Designing a minibinder for the strand edge of a bacterial VOC family protein

An exposed β-strand poses a particular chemical problem. Its backbone amides and carbonyls can pair with almost any other strand, and water already satisfies them. A binder has to replace that water while also fitting the side chains and loops nearby. The target here, a bacterial VOC family protein or possibly one domain of it, offers such a strand, and the binder is a 90-residue miniprotein.

Target sequence: MLKLDHFGFVTKDLEKCVRFYEACLAPLGLKLTERGDGFALFGTDPKSPFLWVGTLRPETWTDQHGPGRSPLHMAFSTTDRAEVDAFHQRGLAAGGRDNGAPGPRVGAYKYYAAFLLDPDGNNIEACVREM

Starting binder sequence: SNEPPEFSVVMFFWLRSNATEEDKKKVDAIAMQFKKDLEAAKPEGGKFSFKKKMELKDGRLSLTLAISGDIAEQDFQRHFADFMRRLMNQ

In silico complex, binder last:
Amino acid sequence: MLKLDHFGFVTKDLEKCVRFYEACLAPLGLKLTERGDGFALFGTDPKSPFLWVGTLRPETWTDQHGPGRSPLHMAFSTTDRAEVDAFHQRGLAAGGRDNGAPGPRVGAYKYYAAFLLDPDGNNIEACVREM
Amino acid sequence: SNEPPEFSVVMFFWLRSNATEEDKKKVDAIAMQFKKDLEAAKPEGGKFSFKKKMELKDGRLSLTLAISGDIAEQDFQRHFADFMRRLMNQ
Repeated sequence: MLKLDHFGFVTKDLEKCVRFYEACLAPLGLKLTERGDGFALFGTDPKSPFLWVGTLRPETWTDQHGPGRSPLHMAFSTTDRAEVDAFHQRGLAAGGRDNGAPGPRVGAYKYYAAFLLDPDGNNIEACVREM
Repeated sequence: SNEPPEFSVVMFFWLRSNATEEDKKKVDAIAMQFKKDLEAAKPEGGKFSFKKKMELKDGRLSLTLAISGDIAEQDFQRHFADFMRRLMNQ
């Protein structure tokens, strides 16, 4: 069966991006596992990459394709409200922008979530399903 | 074109574990459906660019998507969620 090993996107500022993700993902059990020339990998350990961020530009990329106006939404599930709170607090302290303070939410199910904008404008969520 | 599009993103997907040409065809079809969905969501007269590169080497399959356009963020996110669901369902 085919499996997604890791996912990545291009960032406009790798240093800001690494600072942000390293801070906000740590409470969720994800850490910087590799840093190379123009990229960084995050995962649970060096053999389990999950998120790649970098400045690599494909040859077919034109001036119409630039980082910093990125529309992605990524949600990270966790187990405790405290981890959601720490995600939000640490991300704000590390250059993220508030996009929804930690709190209870109701949708298809009850959950507790927080939202941040990363340096490229992506909407990053940490959440725990309740009940 | 002198005006920037509403959004721009470059994404990479690394898939593993003995990927075959059949797997590459499945992933290609999923990516092309995502392109069709985004193109249909483009407003009249709006910009849209969708470029794809796939590589299968030593059983490792990679997909690169470079996307830009005037598609509303909500529409992009909805279709991206569908794309990810299909990509991750085996």

All the structures and binding effects described here are computed, with nothing measured.

In the starting model, the binder's first strand pairs with the target strand running from Lys3 to Val10. The binder's second helix lies against target Pro71 and Leu72, and its other strands approach target Trp61 and His65. In each round, a script makes two edits to the parent, meaning the best design so far. Edited positions always belong to the binder.

The first round tries Ser8→Ile/Phe80→Trp, which is predicted to be very harmful, and the start remains the parent. Binder Ser8 rests against target His65 and hydrogen bonds to the backbone of Gly66, while binder Phe80, on the second helix, touches target Phe7 and Leu72. Isoleucine has no hydroxyl to offer and tryptophan needs more room. Either could matter, but the model cannot place the variant reliably.

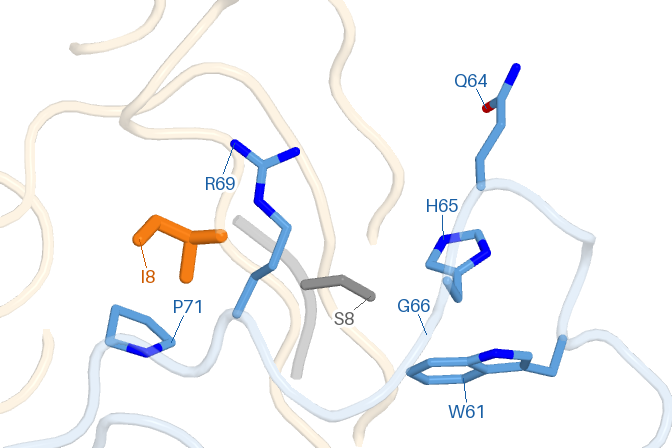
Ser8→Ile, overlaid on the parent's pose near target His65, Gly66 and Arg69, with the old side chain gray, the new one orange and target residues blue. These views use one predicted model apiece and draw its polar contacts as dashes; the discussion ignores those that don't recur across predictions.

With Phe7→Asn/Phe12→Tyr, the design is more likely to bind, by the model, and becomes the parent. Both edits lie on the first strand. Asn7 touches target Pro71 as phenylalanine did. Tyr12 gives up contact with target Gly8 and Phe9 side by side with it, but keeps the backbone pairing to Gly8 and still packs against Val10 and Trp52. Its hydroxyl adds hydrogen bonds to the backbone of target Leu56 and Arg57. That anchor is a plausible source of the gain, though the two edits are not separated.

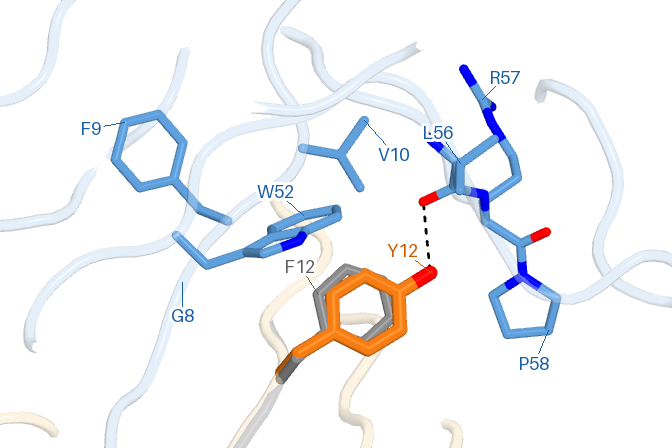
Phe12→Tyr among target Val10, Trp52, Leu56 and Arg57.

Next, Asn7→Asp/Ser68→Gly is predicted to destabilize the complex severely and is dropped. No dependable pose emerges. Aspartate brings a charge to the position beside target Pro71. Binder Ser68, on the third strand, only grazes target Gln64, but glycine there could loosen the binder's own sheet.

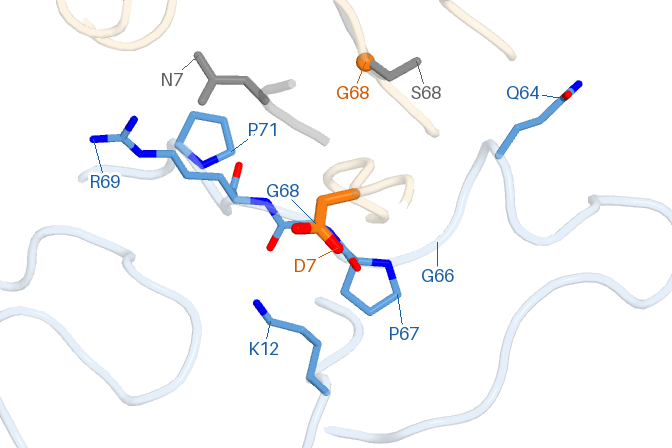
Asn7→Asp/Ser68→Gly on the parent's pose, near target Gln64, Arg69 and Pro71.

Ser68→Thr/Leu87→Tyr leaves the design far less likely to bind, by the model, so the parent stays. The original residues hardly reach target Gln64 and Leu4, respectively. Both replacements are larger and might crowd their surroundings, but such faint contacts do not explain why the variant has no settled pose.

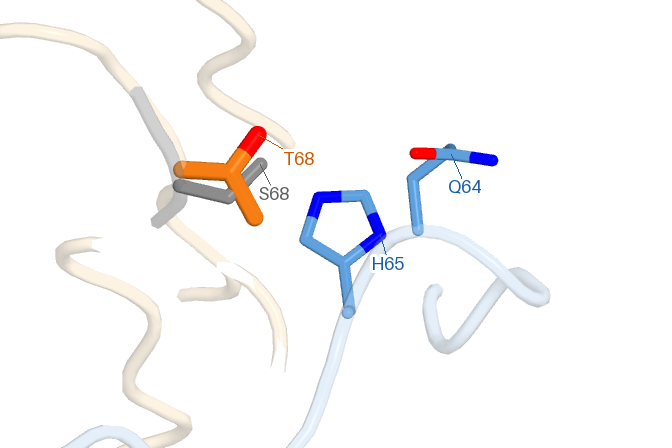
Ser68→Thr beside target Gln64 and His65.

The pair Asn7→Asp/Phe76→Arg is predicted to be very harmful and is discarded, again without a trustworthy pose. Binder Phe76, on the second helix, covers target Pro71 and Leu72, a nonpolar patch that would poorly compensate a buried arginine. Asp7 has now appeared in two steep declines, making it a suspect too.

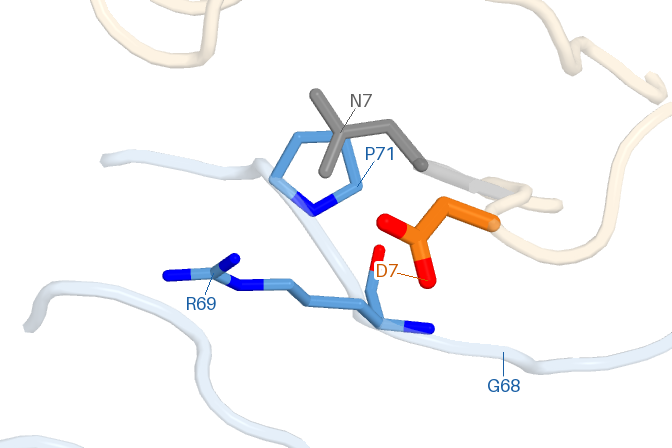
Asn7→Asp on the parent's pose, near target Gly68, Arg69 and Pro71.

Two edits on the second helix, Glu73→Lys/Phe80→Met, are predicted to stabilize the complex and are carried forward. Glu73 simply leaned on target Pro71. Lys73 keeps that contact and hydrogen bonds to the backbone of target Ser70 and Gly121, since its amine can donate to carbonyls as a carboxylate cannot. Met80 loses phenylalanine's packing against target Leu72 and only brushes Phe7. The contacts suggest lysine as the contributor, without isolating it.

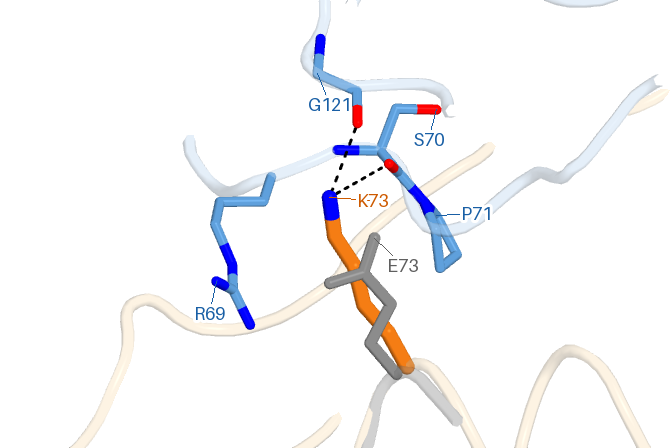
Glu73→Lys with target Ser70, Pro71 and Gly121.

For Trp14→Phe/Lys52→Met, the predicted effect is very harmful, and the parent is kept. On the first strand, Trp14 spans target His6, Phe7 and Trp52. Phe14 preserves the backbone bonds to target Asp5 and His6 but packs only against His6. Met52, on the second strand, loses just a glancing contact with target Trp61, so the smaller ring at position 14 seems the likelier cause.

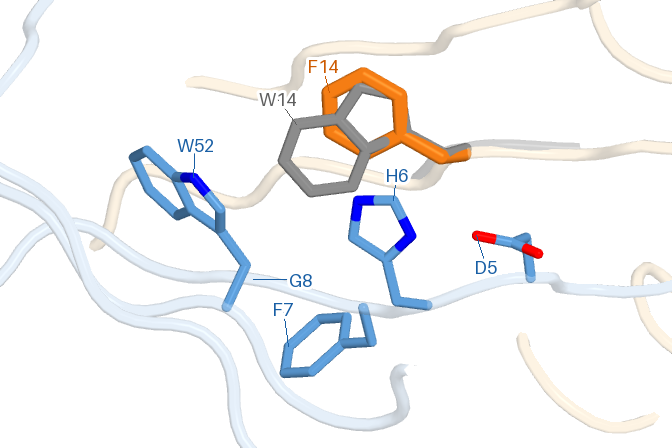
Trp14→Phe near target His6, Phe7 and Trp52.

Ala31→Val/Ser62→Asn is predicted to be harmless, but brings no clear gain and is not adopted. These positions, on the first helix and third strand, make no lasting contact with the target before or after. Elsewhere, hydrogen bonds form to target Gln64 and His65 while one to Leu2 disappears.

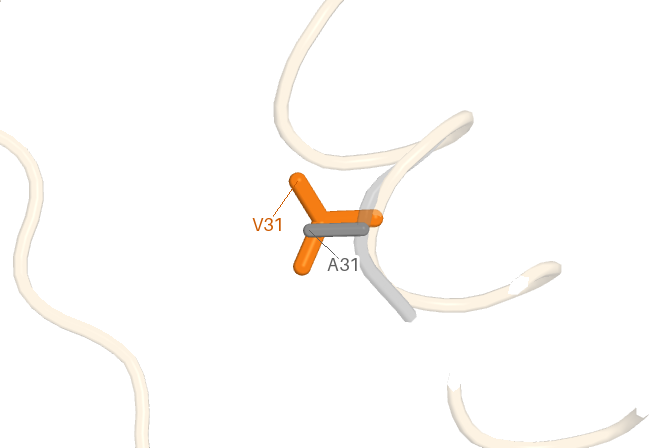
Ala31→Val, with no target residue close enough to show.

The following round, Ala66→Asn/Gln77→Asn, is predicted to destabilize the complex greatly and is set aside with its pose unresolved. Binder Ala66, on the third strand, sets its methyl against target Trp61, where a larger polar group may fit badly. Gln77, on the second helix, hydrogen bonds to the backbone of target Pro71 and touches His73. Asparagine, one carbon shorter, may not reach.

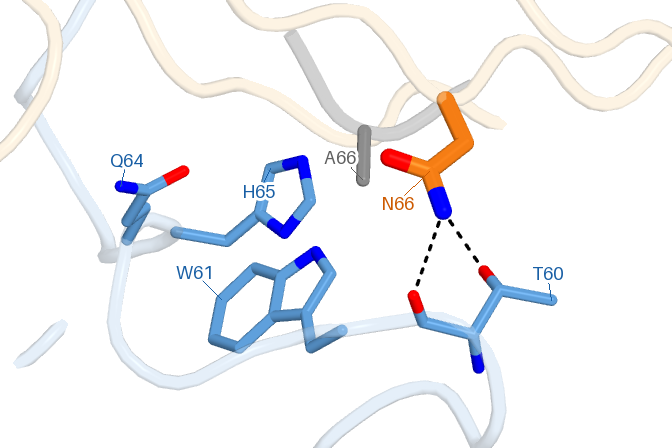
Ala66→Asn near target Trp61, Gln64 and His65.

Ala66→Trp/Met84→Lys makes binding much less likely, by the model, and the parent holds. The variant cannot be positioned with confidence. A bulky indole replaces the methyl facing target Trp61, and a charge replaces a second-helix methionine that just reaches target Leu4. Crowding or a disturbed binder core could each be responsible.

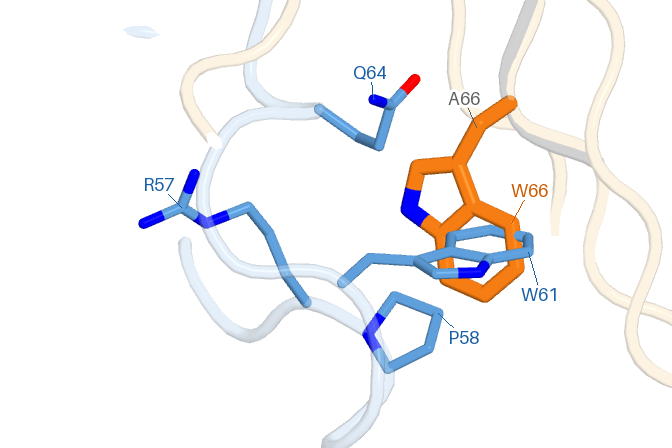
Ala66→Trp on the parent's pose, near target Pro58, Trp61 and Gln64.

Combining Ser49→Tyr/Ala66→Asn is predicted to be very harmful, gives no reliable pose and is rejected. Ser49, on the second strand, has no persistent target contact in this parent. Every variant that enlarges Ala66 has now fallen sharply, which suggests little room beside target Trp61, although each carried a second edit.

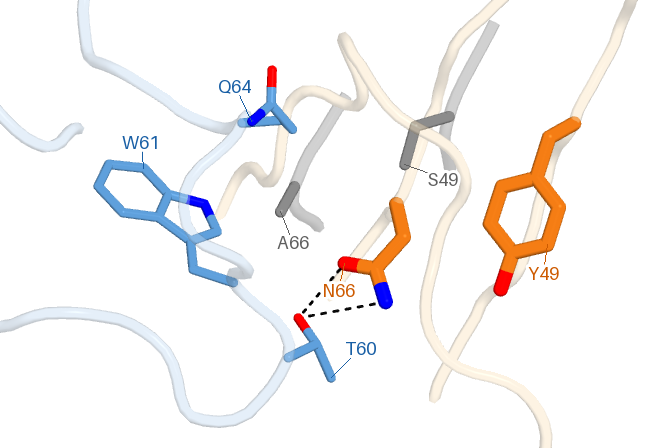
Ala66→Asn/Ser49→Tyr near target Thr60, Trp61 and Gln64.

Phe76→Met/Gln90→Leu is predicted to destabilize the complex substantially, leaving the parent in place. Met76 still touches target Pro71 but no longer Leu72, and neighboring binder Gln77 loses its hydrogen bond to Pro71. At the binder's C-terminus, Leu90 stays against target Leu2 but loses the backbone pairing with it. The helix may need a broad ring to seat on this loop.

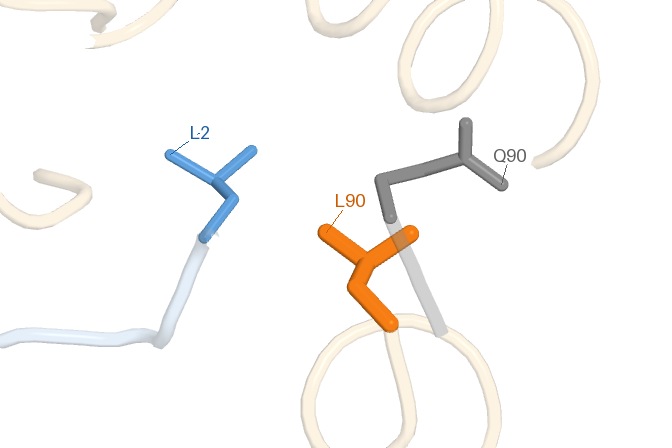
Gln90→Leu beside target Leu2.

After Arg16→Glu/Lys52→Trp, the design is less likely to bind, by the model, and is not kept. Glu16 retains the first strand's backbone bond to target Lys3, but puts a negative charge close to target Asp5. Repulsion is a reasonable inference, though binder Trp52 also loses lysine's light touch on target Trp61.

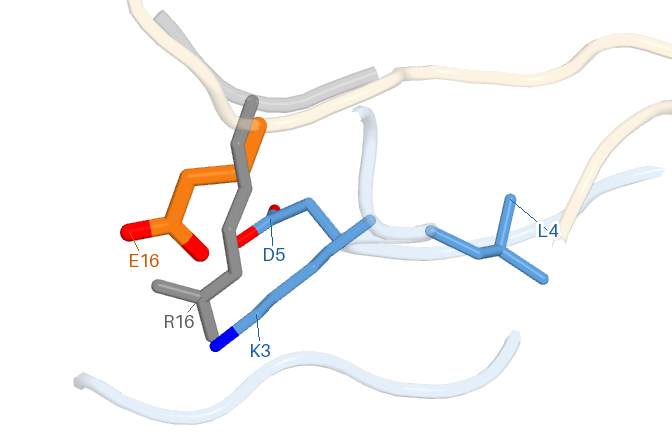
Arg16→Glu near target Lys3 and Asp5.

Arg60→Ala/Ser62→Asn is predicted to be helpful and becomes the new parent. Neither third-strand position holds a contact with the target in either form. Elsewhere, packing on target Leu4 and a backbone bond to Leu2 are lost, so the contacts do not explain the gain. Asn62 appeared earlier in a neutral pair, which hints at a role for Ala60, perhaps within the binder itself.

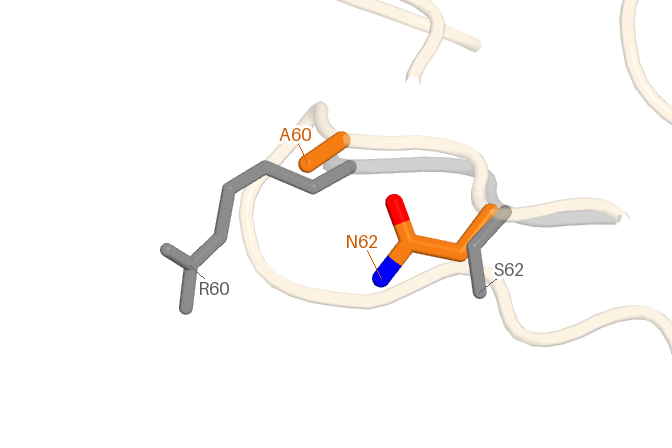
Arg60→Ala/Ser62→Asn, with no target residue close enough to show.

Then comes Asn7→Pro/Trp14→Ile, predicted to be very harmful and not retained. The model finds no convincing pose. Proline removes a backbone NH and constrains the strand beside target Pro71. Isoleucine lacks the flat face that tryptophan spreads over target His6, Phe7 and Trp52, a loss consistent with the earlier Phe14 variant.

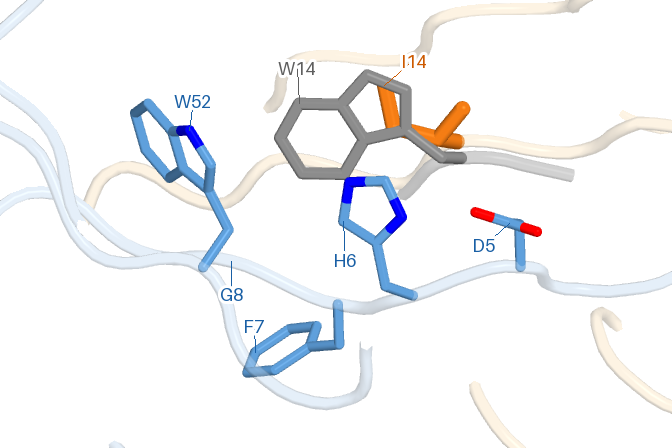
Trp14→Ile near target His6, Phe7 and Trp52.

With Asn7→Ser/Arg16→Gln, the design is about as likely to bind, by the model, and the parent is unchanged. Ser7 still touches target Pro71, and Gln16 keeps both the backbone bond to target Lys3 and the contact with Asp5. Contacts along the target loop shift, with gains and losses. A positive charge at position 16 therefore looks dispensable.

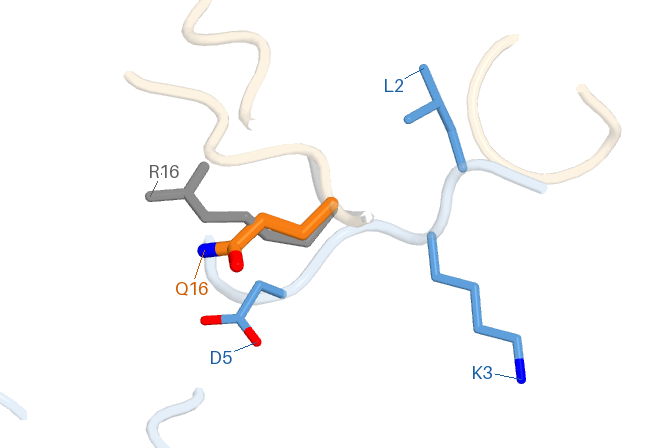
Arg16→Gln near target Lys3 and Asp5.

Tyr12→Phe/Leu15→Lys is predicted to destabilize the complex heavily and is dropped, with no credible pose. Phe12 removes the hydroxyl that bonds to target Leu56, yet the starting design had a pose with phenylalanine there. Suspicion thus falls more on Lys15, which puts a charge where leucine nestled against target Leu2 and Leu4.

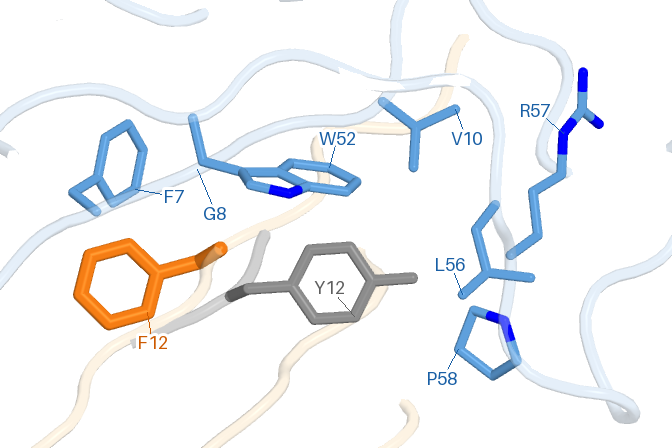
Tyr12→Phe on the parent's pose, near target Val10, Trp52 and Leu56.

Near the binder's two ends, Pro5→Asn/Gln90→Leu is predicted to be harmless, without displacing the parent. Asn5 trades proline's contact with target Gln64 for a faint one with Arg69. Leu90 loses a hydrogen bond to target Leu2 but still packs against it. This tolerance points toward Met76 as the problem in the earlier Leu90 variant, although the parent has since changed.

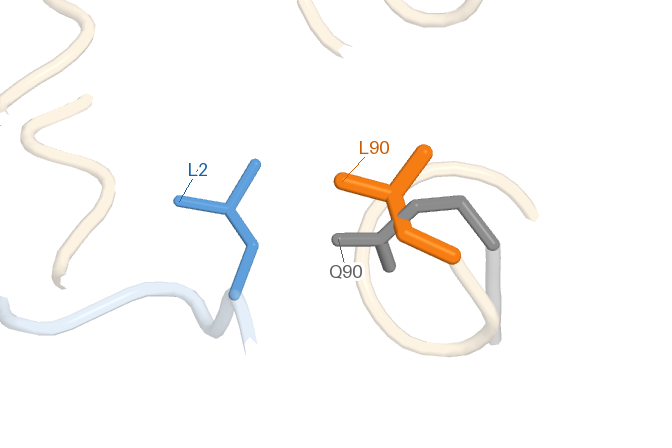
Gln90→Leu against target Leu2.

Val9→Phe/Met80→Ile is predicted to be very harmful and is not taken up. On the first strand, Phe9 adds target Ser70 to valine's contacts with Pro71 and Leu72. Ile80 packs against target Leu72, which methionine only skimmed, while binder Phe76 loses it. The new side chains may crowd Phe76 aside, so added contact need not mean a better fit.

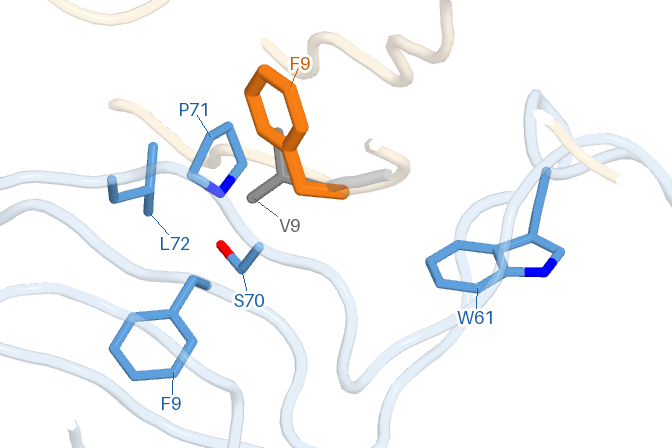
Val9→Phe near target Ser70, Pro71 and Leu72.

The best design overall carries Phe7→Asn/Phe12→Tyr/Arg60→Ala/Ser62→Asn/Glu73→Lys/Phe80→Met. By the model, it is far more likely to bind than the start, and its interface is predicted with confidence.

Final binder sequence: SNEPPENSVVMYFWLRSNATEEDKKKVDAIAMQFKKDLEAAKPEGGKFSFKKKMELKDGALNLTLAISGDIAKQDFQRHMADFMRRLMNQ

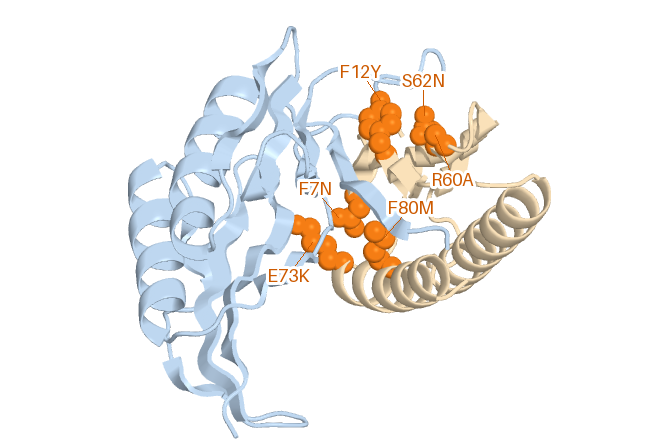
The whole final complex, with the target pale blue, the binder pale orange and side chains that differ from the start as orange spheres.

Because the edits came in pairs, preferences at single positions remain inferences. The predictions favor a binder strand whose residues 10, 12, 14 and 16 pair with the target backbone from Val10 to Lys3. Along it, they favor tyrosine at 12 to reach the backbone of target Leu56, tryptophan at 14 to cover target His6, Phe7 and Trp52, and leucine at 15 against target Leu2 and Leu4. Binder Met11 and Phe13 add nonpolar packing on target Phe7, though neither was varied.

Around the target's loop, the predictions favor compact binder residues at Ser8, Val9 and Ala66, and a ring at 76 over target Pro71 and Leu72. They also favor long hydrogen bond donors, Lys73 and Gln77, that can reach the target backbone. They disfavor extra bulk beside target Trp61, a smaller side chain at 14, charges at the nonpolar positions 15 and 76, aspartate or proline at 7, and an acid at 16 facing target Asp5.